Side-chain edits in a minibinder against an RNA methyltransferase

The target is an RNA methyltransferase from Pseudomonadota, possibly a single domain of it.

Target sequence: MCLGIPVQVLECGAHFARCVGRNGEVRIDLSLVGAQPVGSWLLCFLDAAREVIDAERAASINAALNALAAVQSGETDLSAFFADLDREPQLPEFLRTQTS

Starting binder sequence: DKKKFKKDKFFMKVQELMDFIDELFKLLVKRKIDDDDEIEELEEKFKEKQKEFWDEIKEKIDEIEEELSEKLYMDIFVEFIFLLIKFYKKYIKQ

In silico complex, binder last:
């Protein structure tokens, strides 16, 4: 099972970008998305950018990944993660009926 | 055909994700609860709610002919984590 991670572009070349993610700096293949401005958020699988995402979605994904890591590491008190994840589960935004 | 094959593969990917999330829930339950029967009951309840949520998502994908992307997969992951946290708060945390 492979999960994507959000990374933010620090420096962008033609085919690769130097980015920073939750686990530090990483070199990201841009073949699928093309060159991206410094500060862009990318959703990456296996060090390749698959999609450009906004900061809000990057934050949501990172919060979920942080909670996952805490559970796997044996954390017994998840209270710190609840503040960022304290809402009801809902259908992914793209699948919801839009009003705006 | 190719659309059905891609959808079947995406659904199998999500099933793997659900199995993984179920294992995380087991870890959380076992940290707080020693009674095997109670552990099993909570696991079954969580599996049922996860399946109900997934069934709703699948219906929406079929209904709107959704593009099956890595972004959608990660959105589903995020929502299953919210479900896990909700269950932890309701049944395990004290």
């Amino acid at each position: 099972m492979c999960l994507g991670i959000p990374v933010q572009v620090l420096e962008c070349g033609a085919h690769f970008a130097r980015c920073v993610g939750r686990n530090g700096e990483v070199r990201i293949d841009l073949s699928l998305v093309g060159a991206q401005p410094v500060g862009s958020w990318l959703l990456c699988f296996l060090d390749a950018a698959r999609e450009v995402i906004d900061a809000e979605r990057a934050a949501s994904i990172n919060a979920a990944l942080n909670a996952l890591a805490a559970v796997q590491s044996g954390e017994t008190d998840l209270s710190a993660f609840f503040a960022d994840l304290d809402r009801e589960p809902q259908l992914p935004e793209f699948l919801r009926t839009q009003t705006s | 055909d190719k659309k059905k094959f891609k959808k079947d593969k995406f659904f199998m990917k999500v099933q793997e994700l659900m199995d993984f999330i179920d294992e995380l829930f087991k870890l959380l339950v076992k940290r707080k609860i020693d009674d095997d029967d109670e552990i099993e009951e909570l696991e079954e309840k969580f599996k049922e709610k996860q399946k109900e949520f997934w069934d709703e998502i699948k219906e929406k994908i079929d209904e709107i002919e959704e593009e099956l992307s890595e972004k959608l997969y990660m959105d589903i992951f995020v929502e299953f984590i919210f479900l896990l946290i909700k269950f932890y708060k309701k049944y395990i945390k004290q």

All structures and outcomes described here are computed predictions, and none has been checked by experiment.

1. The starting binder receives Ile81Leu/Ile85Met in helix 3, where Ile81 touches target Ala64 and Ile85 touches target Phe82. The variant comes out behind in the prediction, so the start remains the running best. Leu81 keeps its contact and Met85 also reaches target Leu78 and Leu85, but binder Tyr88 loses a hydrogen bond and binder Lys89 a salt bridge. The longer methionine may unsettle the end of the helix.

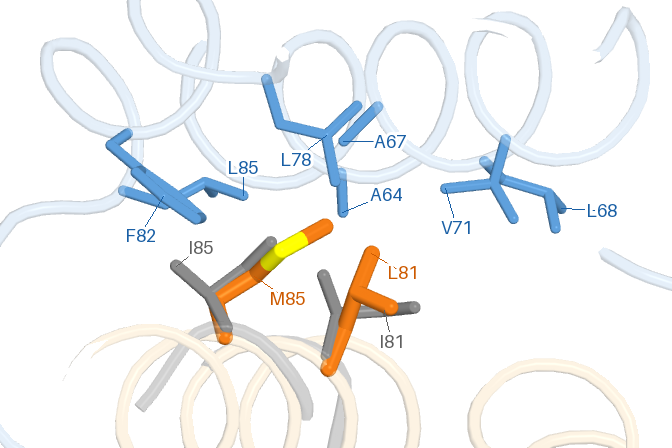
Ile81Leu/Ile85Met near target Ala64, Leu78 and Phe82, with old side chains gray, new ones orange and target residues blue. Only one of the repeated predictions is pictured each time, with dashes for its possible hydrogen bonds; some don't hold up in repeat predictions, and the text doesn't count them.

2. Leu17Met/Ile76Leu/Phe77Gly/Phe82Tyr alters helices 1 and 3. Leu17 touches target Met1, Ile76 grazes target Pro92, Phe77 covers target Leu3, Ala64, Leu65 and Leu68, and binder Phe82 meets target Leu85, Arg87 and Pro89. By the model, this design is far less likely to bind. Gly77 only brushes target Leu3, and Tyr82 retains just target Arg87. Stripping the ring from a hydrophobic patch is a plausible cause.

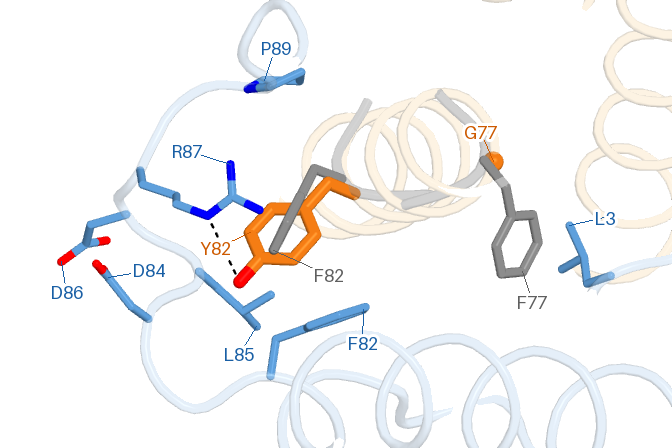
Phe77Gly/Phe82Tyr with target Leu3, Leu85, Arg87 and Pro89.

3. This step makes Glu56Ile/Lys71Leu/Leu72Phe/Tyr73Arg. Glu56, in helix 2, touches target Leu91. Early in helix 3, Lys71 meets target Glu51 and Arg57, Leu72 meets target Pro92 and Leu95, and Tyr73 skims the target's N-terminus and Phe45. The variant falls far behind in the prediction. It has no reliable placement on the target, so contacts cannot explain the loss.

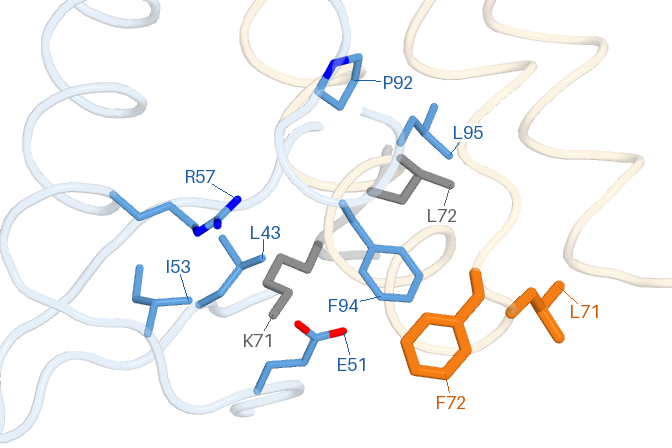
Lys71Leu/Leu72Phe overlaid on the earlier pose, with target Glu51, Arg57, Pro92 and Leu95.

4. Glu66Arg/Ile81Tyr replaces a loop residue lying against target Phe94 and the helix 3 residue facing target Ala64. Binding is much less likely, by the model. The complex is too uncertain to read, although tyrosine may be too bulky where helix 3 meets the target's helix.

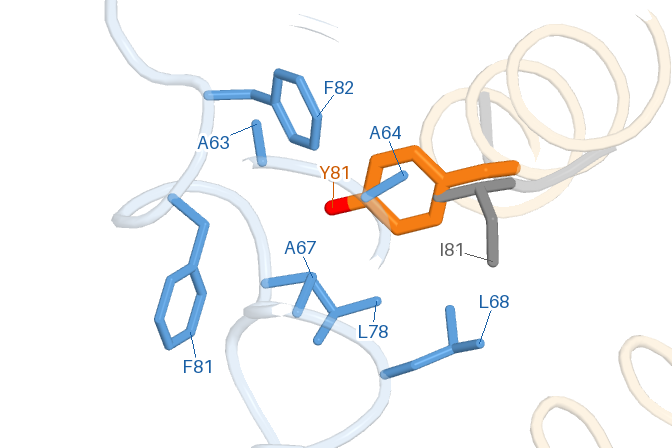
Ile81Tyr with target Ala64, Ala67 and Leu68.

5. Glu70Gly/Met74Lys/Phe82Met/Tyr88Phe spans helix 3. Glu70 forms a salt bridge with target Arg50, and Met74 sits among target Leu3, Gly4, Leu43, Phe45 and Ile61. Binder Phe82 meets target Leu85, Arg87 and Pro89, while Tyr88 hydrogen-bonds to the backbone of target Thr76. The prediction puts this variant far behind, without a dependable pose. Burying a lysine charge in the nonpolar site of Met74 is one likely cost.

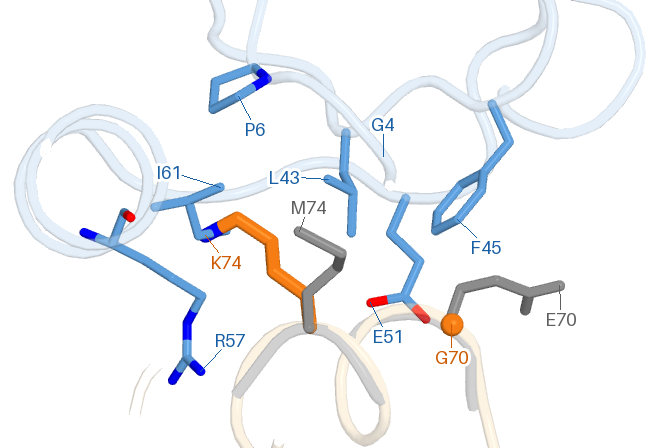
Glu70Gly/Met74Lys overlaid on the earlier pose, with target Leu43, Phe45 and Ile61.

6. In Lys2Val/Lys60Glu/Leu72Glu/Tyr88Phe, Lys2 of helix 1 has no steady partner, and Lys60 of helix 2 lies against target Leu91 and Leu95. Leu72 touches target Pro92 and Leu95, and Tyr88 contacts target Thr76, Leu78 and Phe82. The design comes out ahead in the prediction and becomes the running best, with all four edits carried forward. Glu60 keeps both leucine contacts, while Phe88 gives up the hydrogen bond. Binder Glu72, Ile61 and Leu68 now gather around target Phe94. Better enclosure of that ring may explain the gain, though no edit is isolated.

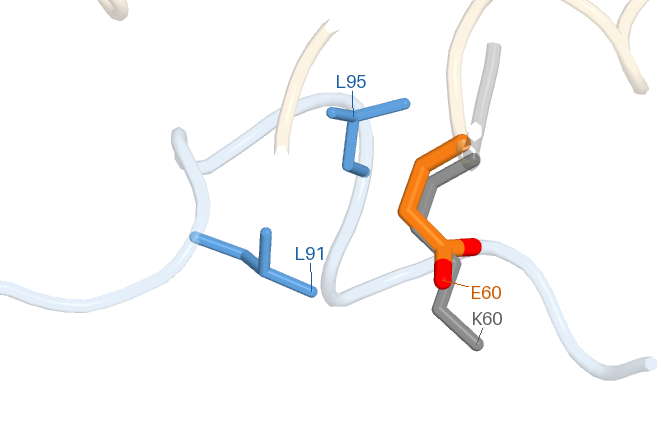
Lys60Glu with target Leu91 and Leu95.

7. Met74Leu/Leu83Phe changes helix 3, where Met74 now touches target Leu3, Gly4, Phe45 and Leu65, and Leu83 touches target Pro89. The variant is far less likely to bind than the running best, by the model, and its position is unresolved. Both edits preserve hydrophobicity, which suggests a problem of shape: branched leucine may not fit where flexible methionine does, or Phe83 may crowd the proline.

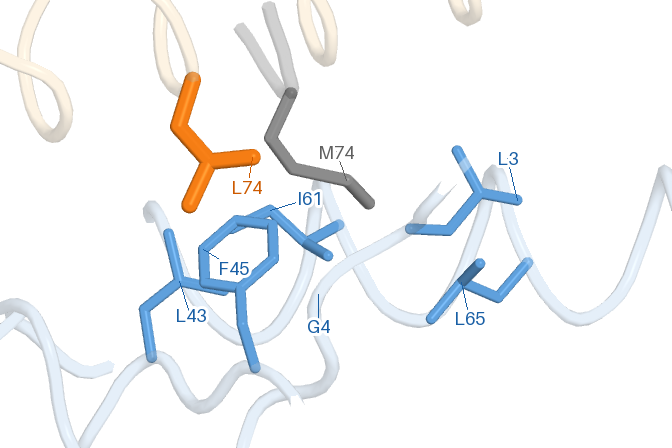
Met74Leu overlaid on the earlier pose, with target Leu3, Gly4, Phe45 and Leu65.

8. Ile76Val/Phe77Tyr edits neighbours in helix 3. Ile76 rests on target Pro92 and Phe94, and Phe77 on target Leu3, Leu65 and Leu68. The pair comes out far behind in the prediction. Val76 keeps its partners and adds target Leu95, whereas Tyr77 merely grazes target Leu3. The nonpolar patch probably accommodates the added hydroxyl poorly.

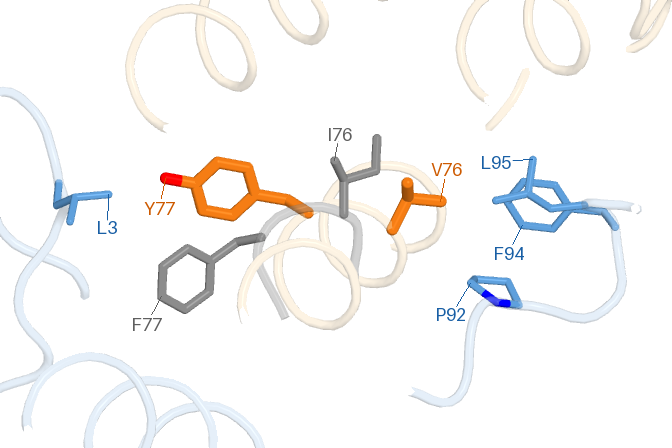
Ile76Val/Phe77Tyr with target Leu3, Pro92 and Phe94, the old binder overlaid on the new pose.

9. Leu17Ala/Lys71Leu/Phe82Met/Lys89Phe involves helices 1 and 3. Leu17 touches target Met1, Lys71 touches target Glu51, binder Phe82 meets target Ser60, Leu85, Arg87 and Pro89, and Lys89 pairs with target Asp86. By the model, binding becomes much less likely. No trustworthy pose emerges, but reduced packing and removal of the Lys89 charge could both contribute.

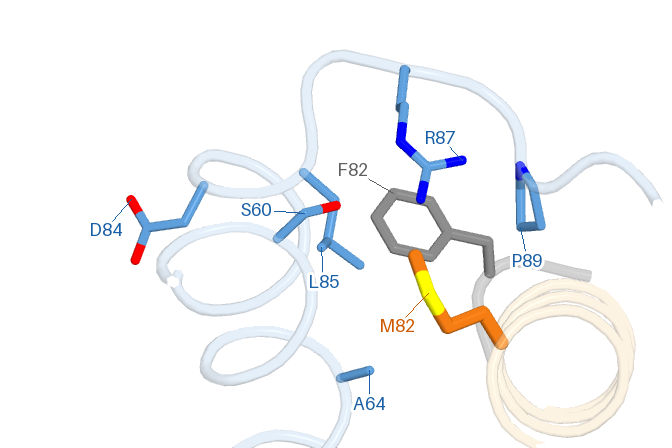
Phe82Met with target Ser60, Leu85, Arg87 and Pro89.

10. Glu70Leu/Lys71Ala removes two charges from the start of helix 3. Glu70 touches target Phe45 and pairs with target Arg50, and Lys71 lies against target Glu51. The result is more likely to bind, by the model, and both edits enter the running best. Leu70 settles against target Gly4, Leu43 and Arg50. Binder Ser69 and the backbones of Leu70 and Ala71 hydrogen-bond to target Glu51. This packing and bonding appear to outweigh the lost salt bridge, though the two edits' shares are unknown.

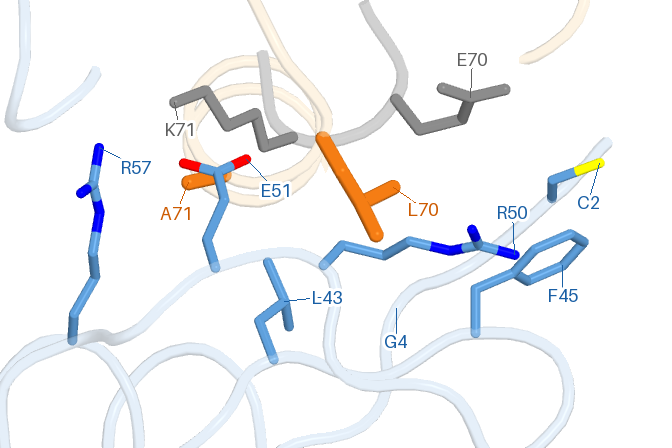
Glu70Leu/Lys71Ala with target Gly4, Leu43, Arg50 and Glu51.

11. Leu17Asp/Leu28Val/Glu56Tyr/Ala71Leu reaches all three helices, at residues contacting target Met1, Val71, Leu91 and Glu51, respectively. It comes out behind the running best in the prediction. Leu71 adds packing against target Leu43, Ile53 and Arg57, but Val28 scarcely reaches target Val71, and binder Phe20 and Leu24 leave target Leu68. A looser helix 1 may outweigh the added contacts.

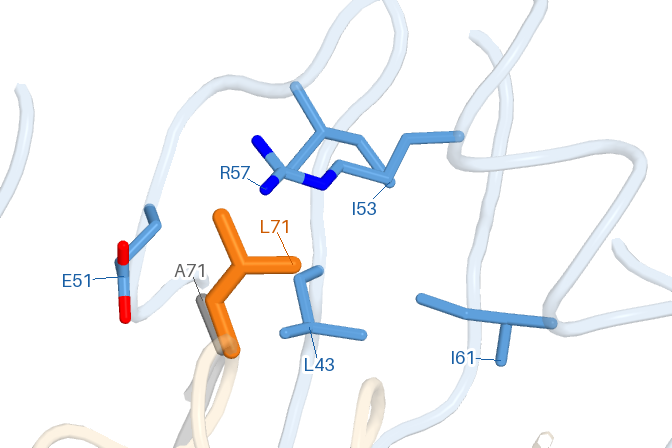
Ala71Leu with target Leu43, Glu51, Ile53 and Arg57.

12. This step makes Phe20Ile/Lys32Gln/Phe77Trp/Lys89Asn. In helix 1, Phe20 touches target Met1 and Leu68, and Lys32 brushes target Thr76. Phe77 occupies its hydrophobic patch, and Lys89 bonds to target Asp86 and the backbone of target Phe82. The variant is much less likely to bind, by the model. Trp77 keeps the patch contacts, but Ile20 loses target Leu68 and Asn89 loses both polar links, so the shorter side chains may account for much of the drop.

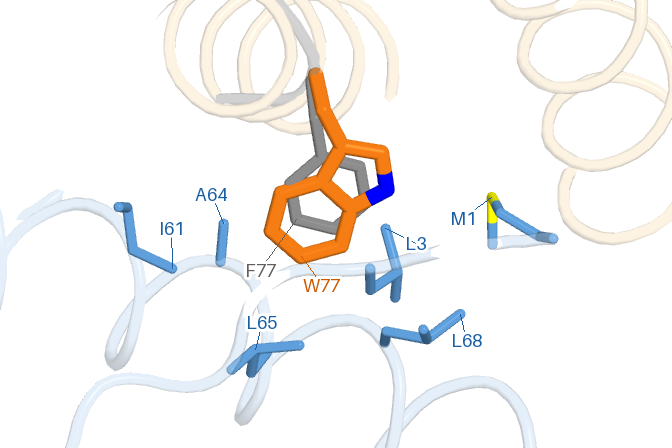
Phe77Trp with target Leu3, Ala64, Leu65 and Leu68.

13. Glu60Asn/Asp75Glu/Ile76Lys/Lys89Tyr affects helices 2 and 3. Glu60 touches target Leu91 and Leu95, and Ile76 touches target Pro92 and Phe94. Asp75 and Lys89 form salt bridges with target Arg57 and Asp86, respectively. The design lands far behind in the prediction and cannot be placed with confidence. A lysine facing nonpolar rings and the loss of the Lys89 charge are possible reasons.

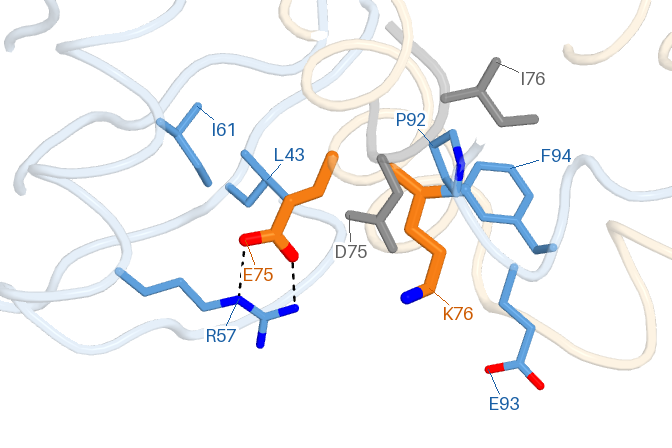
Asp75Glu/Ile76Lys with target Arg57, Pro92 and Phe94.

14. In Glu44Lys/Leu70Gln/Ile81Val/Lys86Tyr, Glu44 of helix 2 makes no lasting target contact. Leu70 meets target Gly4, Leu43, Arg50 and Glu51, Ile81 touches target Ala64, and Lys86 pairs with target Glu88. By the model, this variant is less likely to bind. Gln70 touches only target Phe45, Val81 keeps its contact, and Tyr86 retains packing without the salt bridge. The losses at binder positions 70 and 86 could each matter.

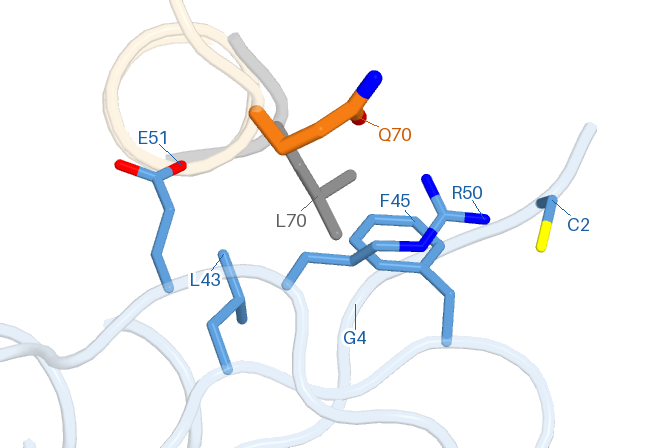
Leu70Gln with target Gly4, Leu43, Phe45 and Glu51.

15. Leu68Ile/Ser69Gly/Leu70Lys/Leu83Val mainly alters the entry into helix 3. Binder Leu68 grazes target Phe94, Ser69 and the Leu70 backbone hydrogen-bond to target Glu51, and Leu83 touches target Pro89. The prediction leaves the variant far behind. Both hydrogen bonds disappear and Lys70 lies near target Arg50, while Val83 keeps its contact. Charge repulsion and a more flexible loop probably weaken this junction.

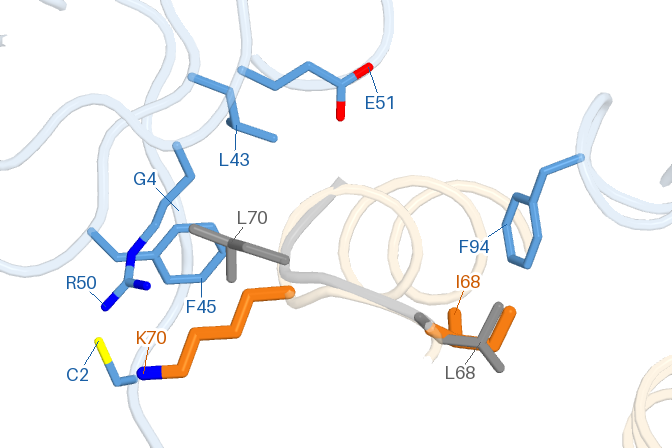
Leu68Ile/Leu70Lys with target Phe45, Arg50, Glu51 and Phe94.

16. Phe77Trp/Phe82Gln/Leu83Phe/Lys89Arg lies within helix 3. Phe77 covers the patch around target Leu3, binder Phe82 and Leu83 share target Pro89, and Lys89 bonds to target Phe82 and Asp86. Binding is less likely, by the model. Trp77 and Phe83 keep their partners, but Gln82 loses target Leu85, and Arg89 touches that leucine instead of forming the polar links. Positive charge alone seems insufficient to reproduce the lysine's geometry.

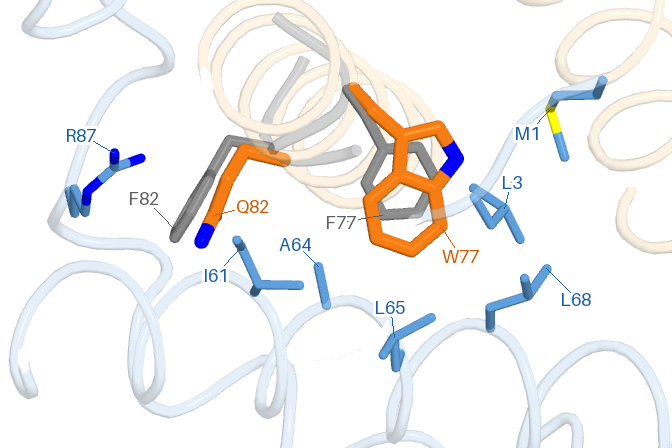
Phe77Trp/Phe82Gln with target Leu3, Leu65, Leu68 and Arg87.

17. Glu79Leu/Ile85Tyr also edits helix 3. Glu79 forms salt bridges with target Arg87 and Arg96 and a hydrogen bond to the backbone of target Gln90, while Ile85 touches target Phe82 and Leu85. The variant comes out far behind in the prediction, with no reliable binding mode. Leucine cannot supply those polar interactions, which is a likely cause, although the bulk of Tyr85 may contribute.

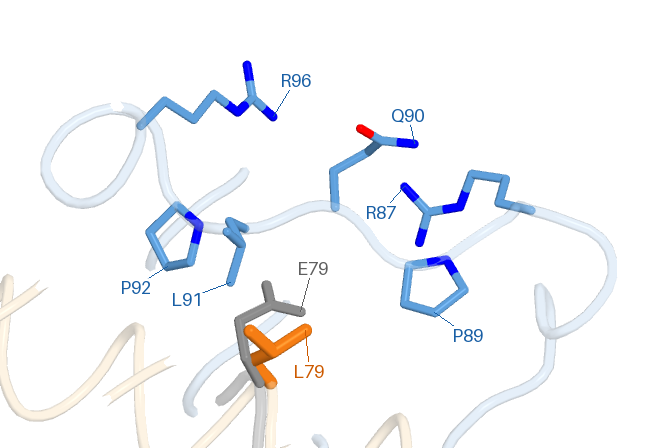
Glu79Leu with target Arg87, Gln90 and Arg96.

18. This step makes Ile64Val/Leu68Met/Asp75Ser/Phe77Ile. Binder loop residues Ile64 and Leu68 border target Phe94, Asp75 bonds to target Arg57 and the backbone of target Phe94, and Phe77 fills its patch. The design is far less likely to bind, by the model. Val64 shifts to target Gln98, Ser75 loses both bonds, and Ile77 only skims target Cys2 and Leu3. The smaller side chains apparently cannot reach the former partners.

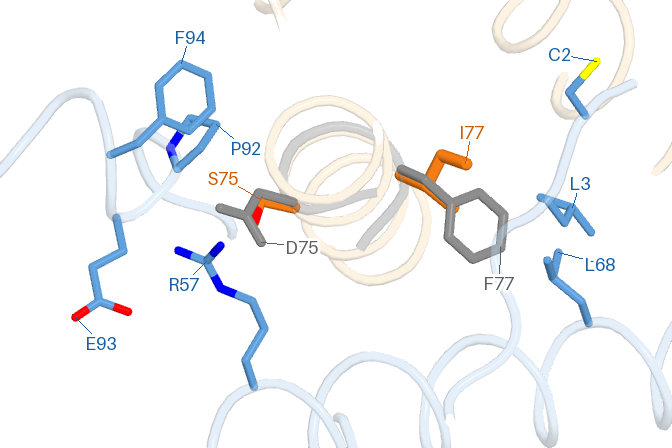
Asp75Ser/Phe77Ile with target Leu3, Arg57, Leu68 and Phe94.

19. Leu70Ile/Phe77Asp changes two nonpolar contacts of helix 3: Leu70 on target Gly4, Leu43 and Arg50, and Phe77 on target Leu3, Ala64, Leu65 and Leu68. It falls far behind in the prediction, and its pose is uncertain. A carboxylate in the hydrophobic patch is the likelier cause, though an effect of Ile70 cannot be excluded.

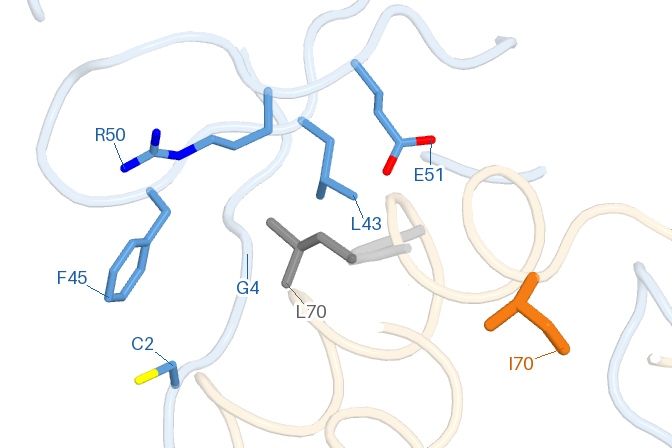
Leu70Ile overlaid on the earlier pose, with target Gly4, Leu43 and Arg50.

The overall best is the design from step 10, carrying Lys2Val/Lys60Glu/Glu70Leu/Lys71Ala/Leu72Glu/Tyr88Phe. It comes out far ahead of the start in the prediction, with a confidently modelled interface.

Final binder sequence: DVKKFKKDKFFMKVQELMDFIDELFKLLVKRKIDDDDEIEELEEKFKEKQKEFWDEIKEEIDEIEEELSLAEYMDIFVEFIFLLIKFFKKYIKQ

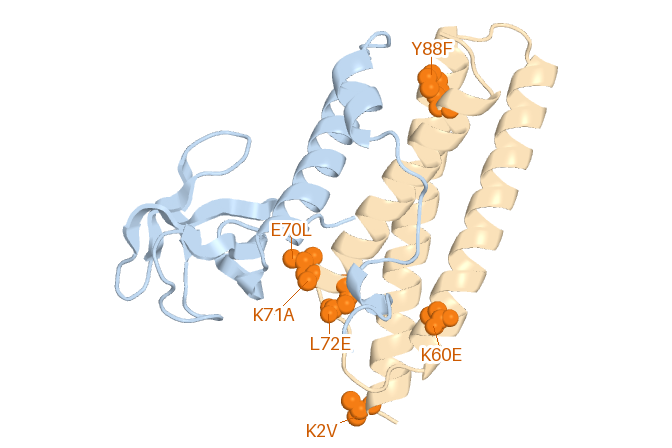
The final complex, with the target pale blue, the binder pale orange and side chains that differ from the start as orange spheres.

The predictions favor an interface carried by binder helix 3, although every step combines edits and single-position preferences are therefore inferred. Its nonpolar anchors are Leu70 and Met74 near target Gly4 and Leu43, Phe77 on target Leu3, Ala64, Leu65 and Leu68, Ile81 on target Ala64, and binder Phe82 against target Leu85, Arg87 and Pro89. Ser69, Leu70 and a small Ala71 suit hydrogen bonding to target Glu51. In support, Phe20, Leu24 and Leu28 of helix 1 cover target Leu68 and Val71, while binder Ile61, Ile64, Glu72 and Ile76 surround target Phe94.

The predictions also favor matched charges: Asp75 for target Arg57, Glu79 for target Arg87 and Arg96, Lys86 for target Glu88, and Lys89 for target Asp86. They disfavor designs that break these pairs, replace binder Met74, make binder position 77 smaller or more polar, or put lysine at binder position 70 or 76. Added packing at one site is no assurance of a predicted gain when established contacts are lost elsewhere.